Designing a nanobody against Immunity protein 30

The target is Immunity protein 30 from Pseudomonadota, or possibly one domain of it: MNRIDLINQLAAISQSDDIIELTAALIDSLSSSSPGVEMLDPILRFMESHPDWDFGLPGPLVHFVEKFYRRGYEEELLKSVQRRPTAHTAWMLNRIINGEKDAITKAKLIGVMQNASQNPSIDSATLERINHFLSLHQQ

The starting nanobody, numbered sequentially along its chain, is: QVQLVESGGGLVQAEGSLRLSCLVSGDTSLVILMGWYRQAPGKQREFVARITGTGKISYADSVRGRFTISKDNSKKTLYLQMGSLQPEDTAVYYCRLFALANYWGQGTQVTVSS

All structures and changes in binding described here are predictions, not measurements.

The first variant makes two edits to the nanobody, Arg50His in CDR2 and Ala99Asn in CDR3. Arg50 lies against the target's Glu21 and forms a salt bridge with it, while Ala99 only grazes the target's Gln9. The pair is expected to make little difference, so the starting design remains the parent, the best design so far. The variant cannot be placed reliably on the target, and the effects of its two edits cannot be separated.

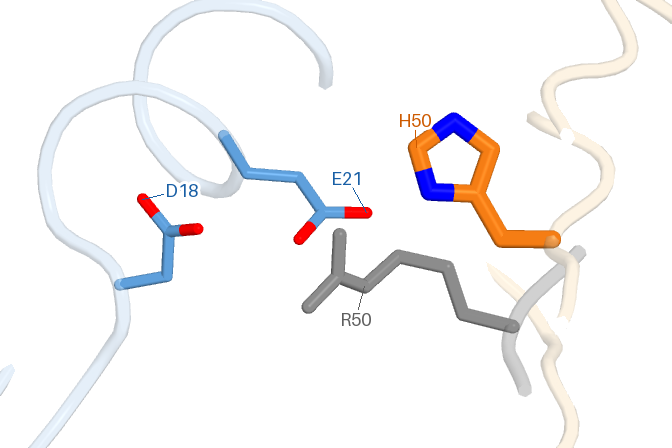
Arg50His is shown near Asp18 and Glu21, with the old side chain in gray, the new one in orange and the target's residues in blue. The close-ups each come from a single predicted structure, whose polar contacts are dashed; the description keeps to bonds found in a majority of the models.

Leu100Phe changes a CDR3 residue that rests against the target's Asp5. The edit is expected to help greatly, and the variant becomes the parent. Phe100 keeps the contact with Asp5 and also reaches Asn8 and Gln9 on the same target helix. The broad ring probably covers more of the helix than leucine can, since even polar residues offer carbon atoms to pack against.

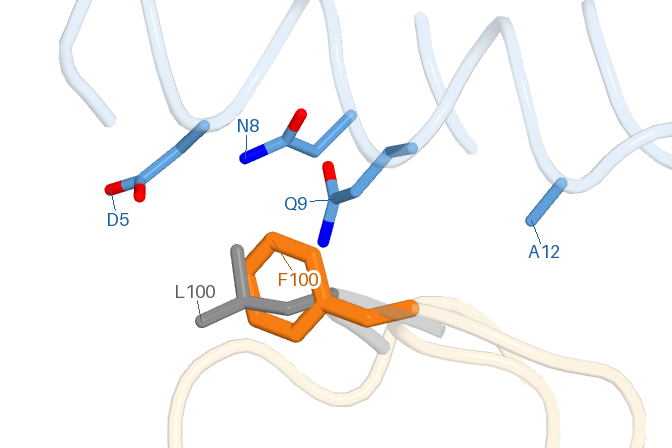
Leu100Phe is shown with the target's Asp5, Asn8, Gln9 and Ala12.

In CDR1, Ile32 fits against the target's Gln9, Ala25 and Leu26. Ile32Leu is expected to hurt badly, and the parent is kept. No dependable pose emerges to explain why. Leucine has the same volume as isoleucine but branches farther from the backbone, a shape that may fit poorly in this particular parent.

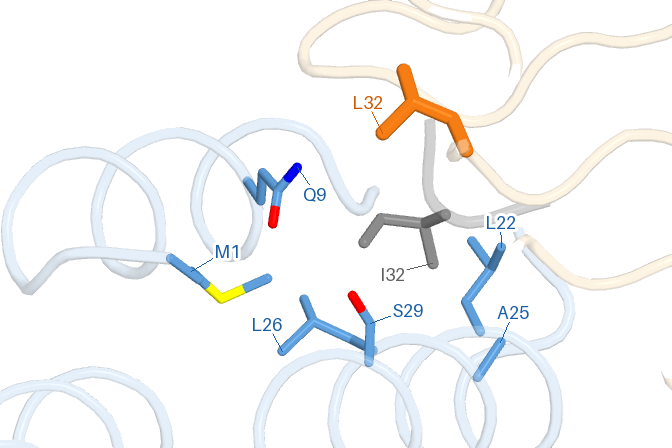
Ile32Leu, overlaid on the parent's pose, is shown with the target's Met1, Gln9, Leu22, Ala25, Leu26 and Ser29.

Arg50Ala cuts back the CDR2 side chain that lies along the target's Glu21 and pairs with its charge. A large loss of binding is predicted, so Arg50 stays. The variant's position on the target is uncertain. Alanine removes both charge and bulk, and this edit alone cannot tell us which matters more.

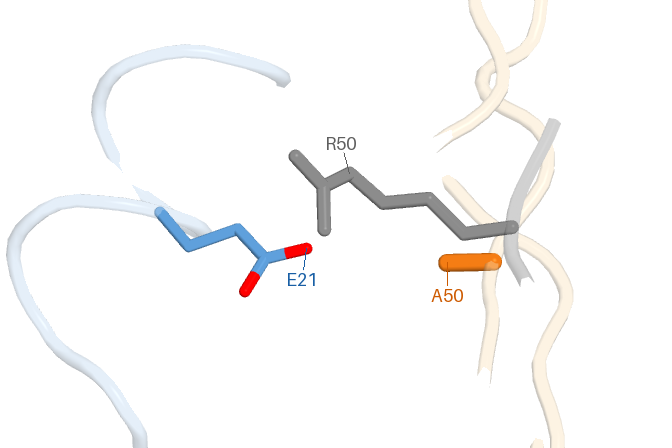
Arg50Ala is shown beside the target's Glu21.

Leu33 in CDR1 also touches the target's Glu21, and the next variant carries Leu33His. This is expected to hurt severely and is dropped. There is no trustworthy pose to inspect, but a polar ring may be a poor substitute for a hydrophobic side chain at this spot.

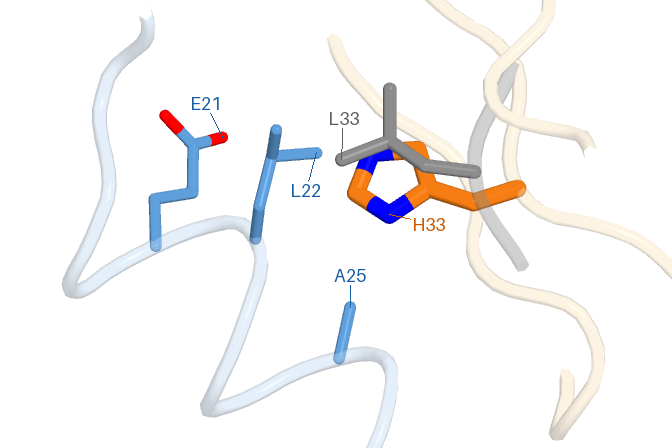
Leu33His, overlaid on the parent's pose, is shown with the target's Glu21, Leu22 and Ala25.

Ala99Val enlarges the CDR3 residue that brushes the target's Gln9. The edit is expected to hurt, and the parent keeps Ala99. Val99 makes a backbone hydrogen bond to Gln9, and the nanobody's Leu33 gains contact with the target's Leu22, but the nanobody's Leu30 loses its packing against the target's Asp5. The branched side chain may shift the loops at a net cost, so a new hydrogen bond need not mean a better design.

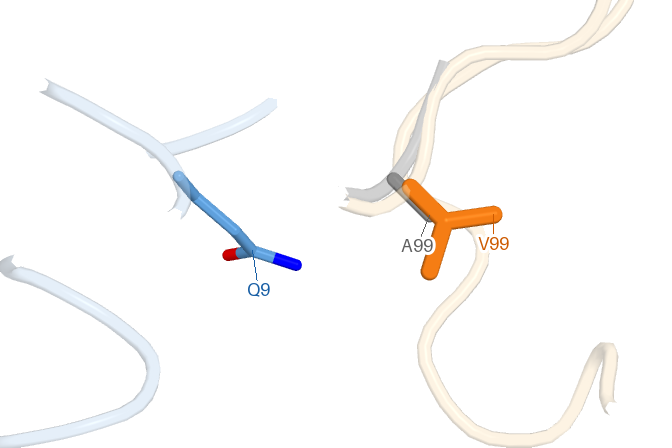
Ala99Val is shown beside the target's Gln9.

Leu30 in CDR1 sits against the target's Asp5, and its backbone forms a hydrogen bond with the target's Gln9. Leu30Lys is expected to help, and this variant is the new parent. Lys30 keeps the backbone bond and makes a salt bridge with Asp5. The gain plausibly comes from giving an acidic residue an oppositely charged partner in place of a hydrophobic one.

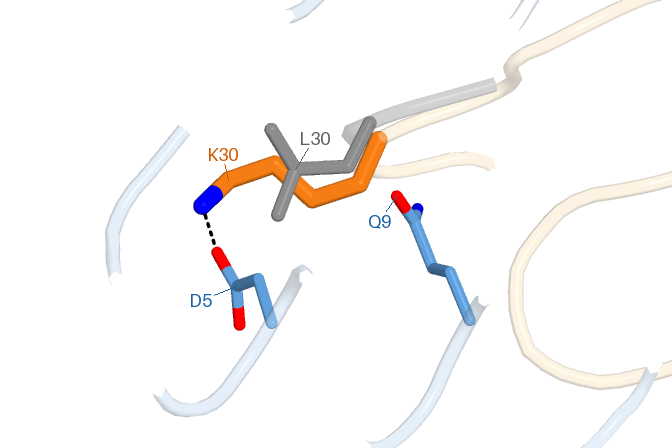
Leu30Lys is shown with the target's Asp5 and Gln9.

Lys30Arg comes together with Asn102Glu in CDR3. In the parent, Lys30 bonds to the target's Asp5 and Gln9, and Asn102 forms a hydrogen bond with the target's Asp17. The combination is expected to hurt a great deal, and neither edit is kept. Arg30 preserves both interactions of the lysine, whereas Glu102 loses the hydrogen bond and puts a negative charge near the target's Asp18. Repulsion from this acidic loop is the likelier cause, although neither edit is tested alone.

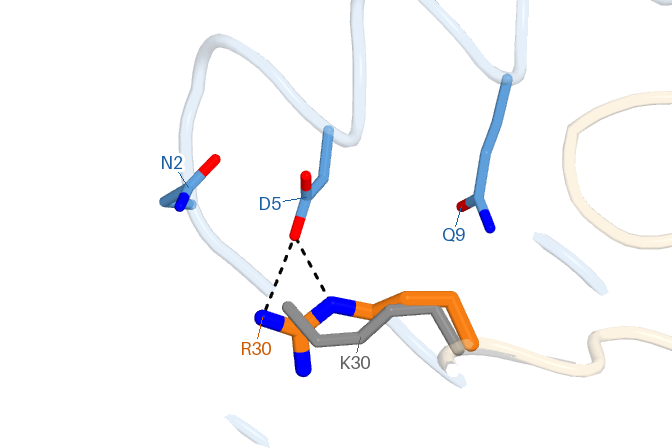
Lys30Arg is shown with the target's Asn2, Asp5 and Gln9.

Phe98 in CDR3 covers a hydrophobic patch formed by the target's Ala12, Ile13 and Leu22. With Phe98Ser, predicted binding falls sharply, so the parent stands. No reliable pose is found, but a small, polar serine would presumably leave bare the patch that the ring buries.

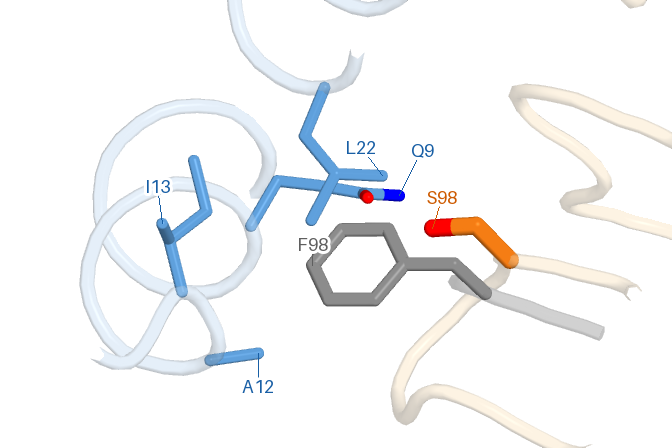
Phe98Ser is shown with the target's Gln9, Ala12, Ile13 and Leu22.

The next variant combines Ile32Leu with Ala101Gly in CDR3. Ile32 contacts the target's Gln9, Ala25 and Leu26, while Ala101 just skims the target's Ala12. Together the edits are expected to help, and both pass into the new parent. Leu32 touches Gln9 and Leu26 but not Ala25, and Gly101 still skims Ala12. Elsewhere, the nanobody's Leu33 gains packing against the target's Leu22, and the backbone of its Phe100 gains a hydrogen bond to the target's Gln9.

Recall that Ile32Leu alone is predicted to be very harmful in an earlier parent, which lacks Lys30. Glycine's flexibility may let the loops settle around the leucine, but the credit cannot go to either edit alone. The effect of an edit can depend on the rest of the sequence.

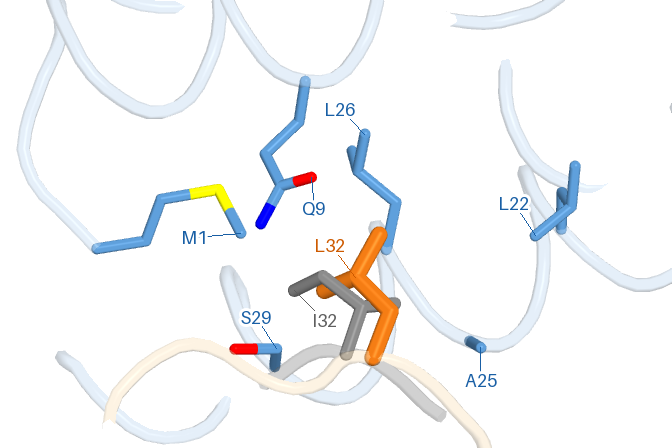
Ile32Leu is shown with the target's Met1, Gln9, Leu22, Ala25, Leu26 and Ser29.

Lys30Tyr and Arg96Asn replace two positive residues. Lys30 forms a salt bridge with the target's Asp5, and Arg96 in CDR3 forms salt bridges with the target's Asp17 and Asp18. The pair is expected to hurt heavily and is discarded. Tyr30 leans on Asp5 and retains the backbone bond to the target's Gln9, while Asn96 makes no lasting contact. Losing charge pairing at both acidic sites probably explains the result, though the share of each is unknown.

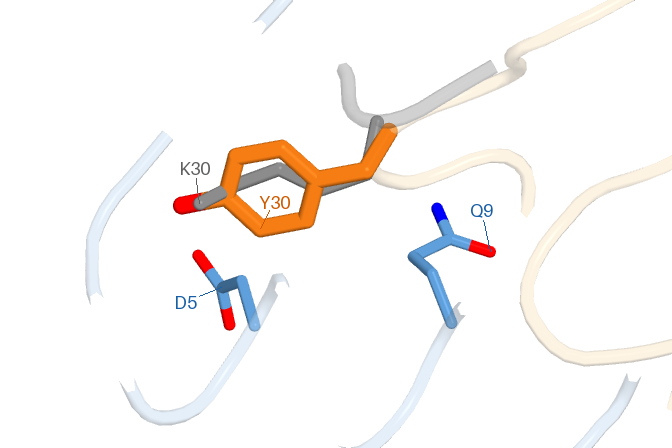
Lys30Tyr is shown with the target's Asp5 and Gln9.

Two CDR2 edits follow, Arg50Lys and Lys56Leu. In the current parent, Arg50 lies against the target's Glu21 and makes its salt bridge with the target's Asp18, while Lys56 both packs and pairs charges with the target's Asp28. Predicted binding is about the same, and the parent is retained. Lys50 packs and forms a salt bridge with Glu21, and Leu56 hardly reaches Asp28. The nanobody's Arg96 trades Asp18 for Glu21, and its Leu33 moves from the target's Leu22 to Glu21. The neighboring acidic residues seem to offer alternative pairings, which may offset what is lost.

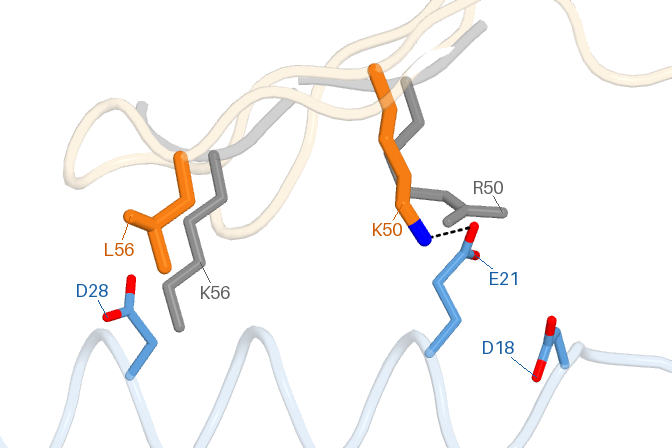
Arg50Lys and Lys56Leu are shown with the target's Asp18, Glu21 and Asp28.

Leu32Val shortens the CDR1 residue that meets the target's Gln9 and Leu26. It is expected neither to help nor to hurt appreciably, so Leu32 stays. Val32 keeps both contacts and adds the target's Ala25, as the original isoleucine does. In this parent, the site appears to accept either of these aliphatic shapes.

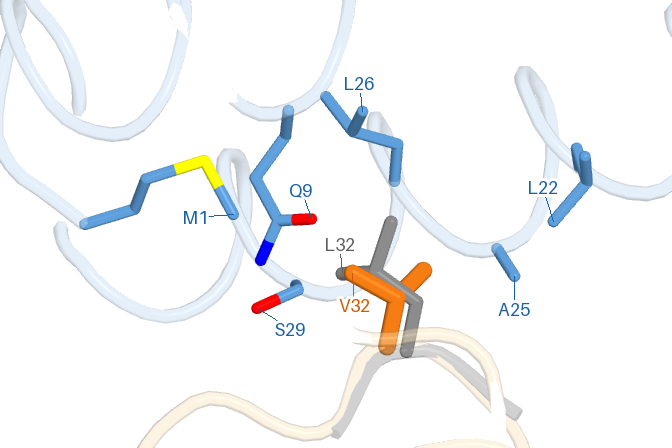
Leu32Val is shown with the target's Met1, Gln9, Leu22, Ala25, Leu26 and Ser29.

Thr54 in CDR2 rests on the target's Asp28. Thr54Ile leaves predicted binding essentially unchanged and is not carried forward. Ile54 rests on the same residue, which suggests that the threonine's hydroxyl is dispensable and that extra hydrophobic bulk finds little to bury.

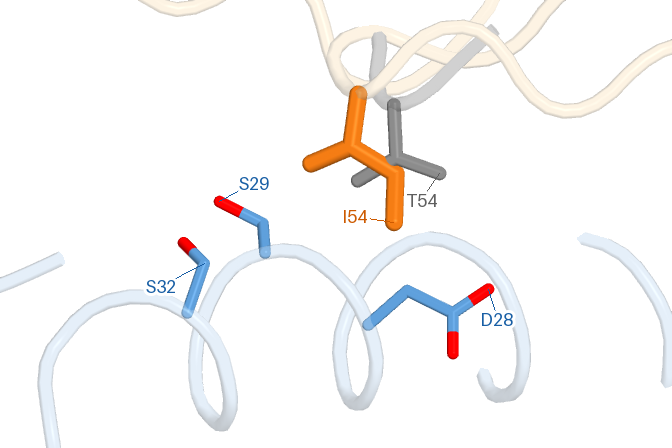
Thr54Ile is shown with the target's Asp28, Ser29 and Ser32.

Gly101Ile puts a branched side chain on the CDR3 residue that lightly touches the target's Ala12. The edit is expected to hurt greatly, and the parent keeps its glycine. Ile101 has no stable contact with the target, which by itself hardly explains so large a loss. Since alanine and glycine both serve here, the loop may need a small residue to hold its shape.

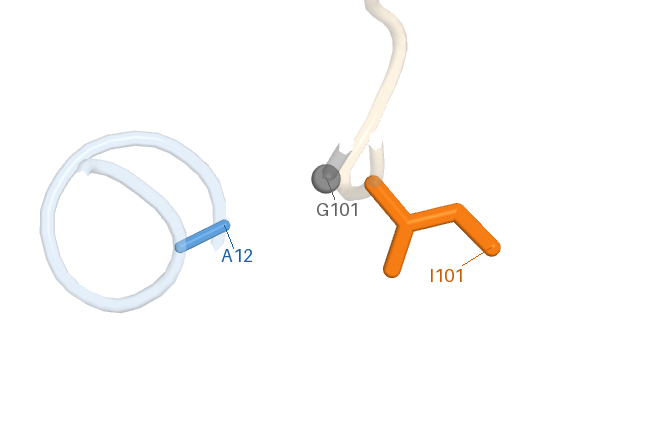
Gly101Ile is shown beside the target's Ala12.

Leu33Asp alters the CDR1 residue that now nestles against the target's Leu22. A steep drop in binding is predicted, so Leu33 remains. The variant has no well-defined pose. As with histidine, a polar side chain probably spoils hydrophobic packing, and aspartate would also bring a negative charge toward an acidic surface.

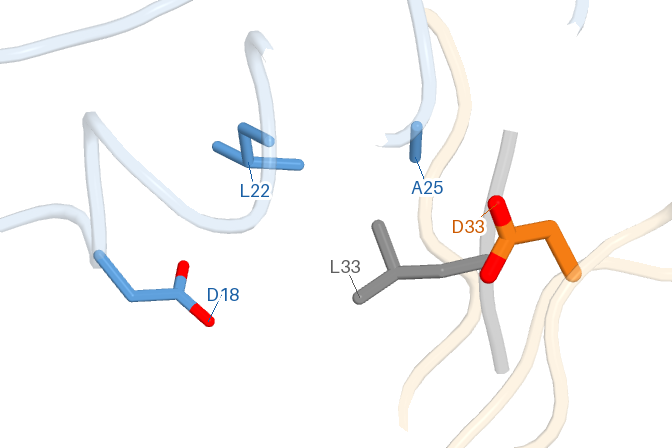
Leu33Asp, overlaid on the parent's pose, is shown with the target's Asp18, Leu22 and Ala25.

Arg50Tyr replaces the CDR2 residue that pairs with the target's Asp18 and lies along its Glu21. The expected effect is about neutral, and the parent is unchanged. Tyr50 gives up the salt bridge but still packs against Glu21. Tyrosine is tolerated, as are histidine and lysine in their double edits, while alanine is not. Although the parents differ, this suggests that bulk matters more than charge at position 50.

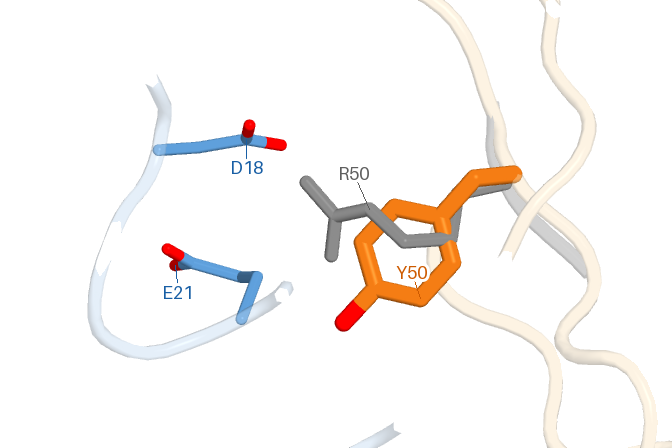
Arg50Tyr is shown with the target's Asp18 and Glu21.

The best design overall carries Leu30Lys, Ile32Leu, Leu100Phe and Ala101Gly. It is predicted to bind far better than the starting nanobody, with a confidently modelled interface.

Its sequence is: QVQLVESGGGLVQAEGSLRLSCLVSGDTSKVLLMGWYRQAPGKQREFVARITGTGKISYADSVRGRFTISKDNSKKTLYLQMGSLQPEDTAVYYCRLFAFGNYWGQGTQVTVSS

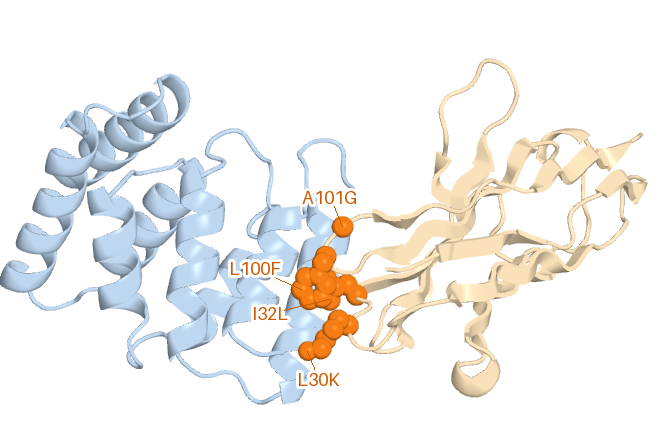
The final complex is shown with the target in pale blue, the nanobody in pale orange and the side chains that differ from the start as orange spheres.

Against this target, the predictions favor two aromatic residues in the nanobody's CDR3: Phe98 over the target's Ala12, Ile13 and Leu22, and Phe100 along its Asp5, Asn8 and Gln9. In CDR1 they favor Leu33 against the target's Leu22, and an aliphatic residue at position 32 against its Gln9 and Leu26. Leucine and valine both serve at 32 in a design that has Lys30 and Gly101.

Around this core, the predictions favor positive or hydrogen-bonding partners for the target's acidic residues. The nanobody's Lys30 suits Asp5. Its Arg96 pairs with Asp17 and Asp18, and its Asn102 bonds to Asp17, though these two are tested only in double edits. Position 50 appears to need a sizeable side chain against the target's Glu21, charged or not, while positions 54 and 56, facing the target's Asp28, seem more forgiving.

The predictions argue against polar residues at nanobody position 33, against shrinking 50 or 98 to a small side chain, and against branched bulk at 99 or 101. Negative charge near the target's Asp17 and Asp18, and the loss of both positive charges at nanobody positions 30 and 96, are also best avoided.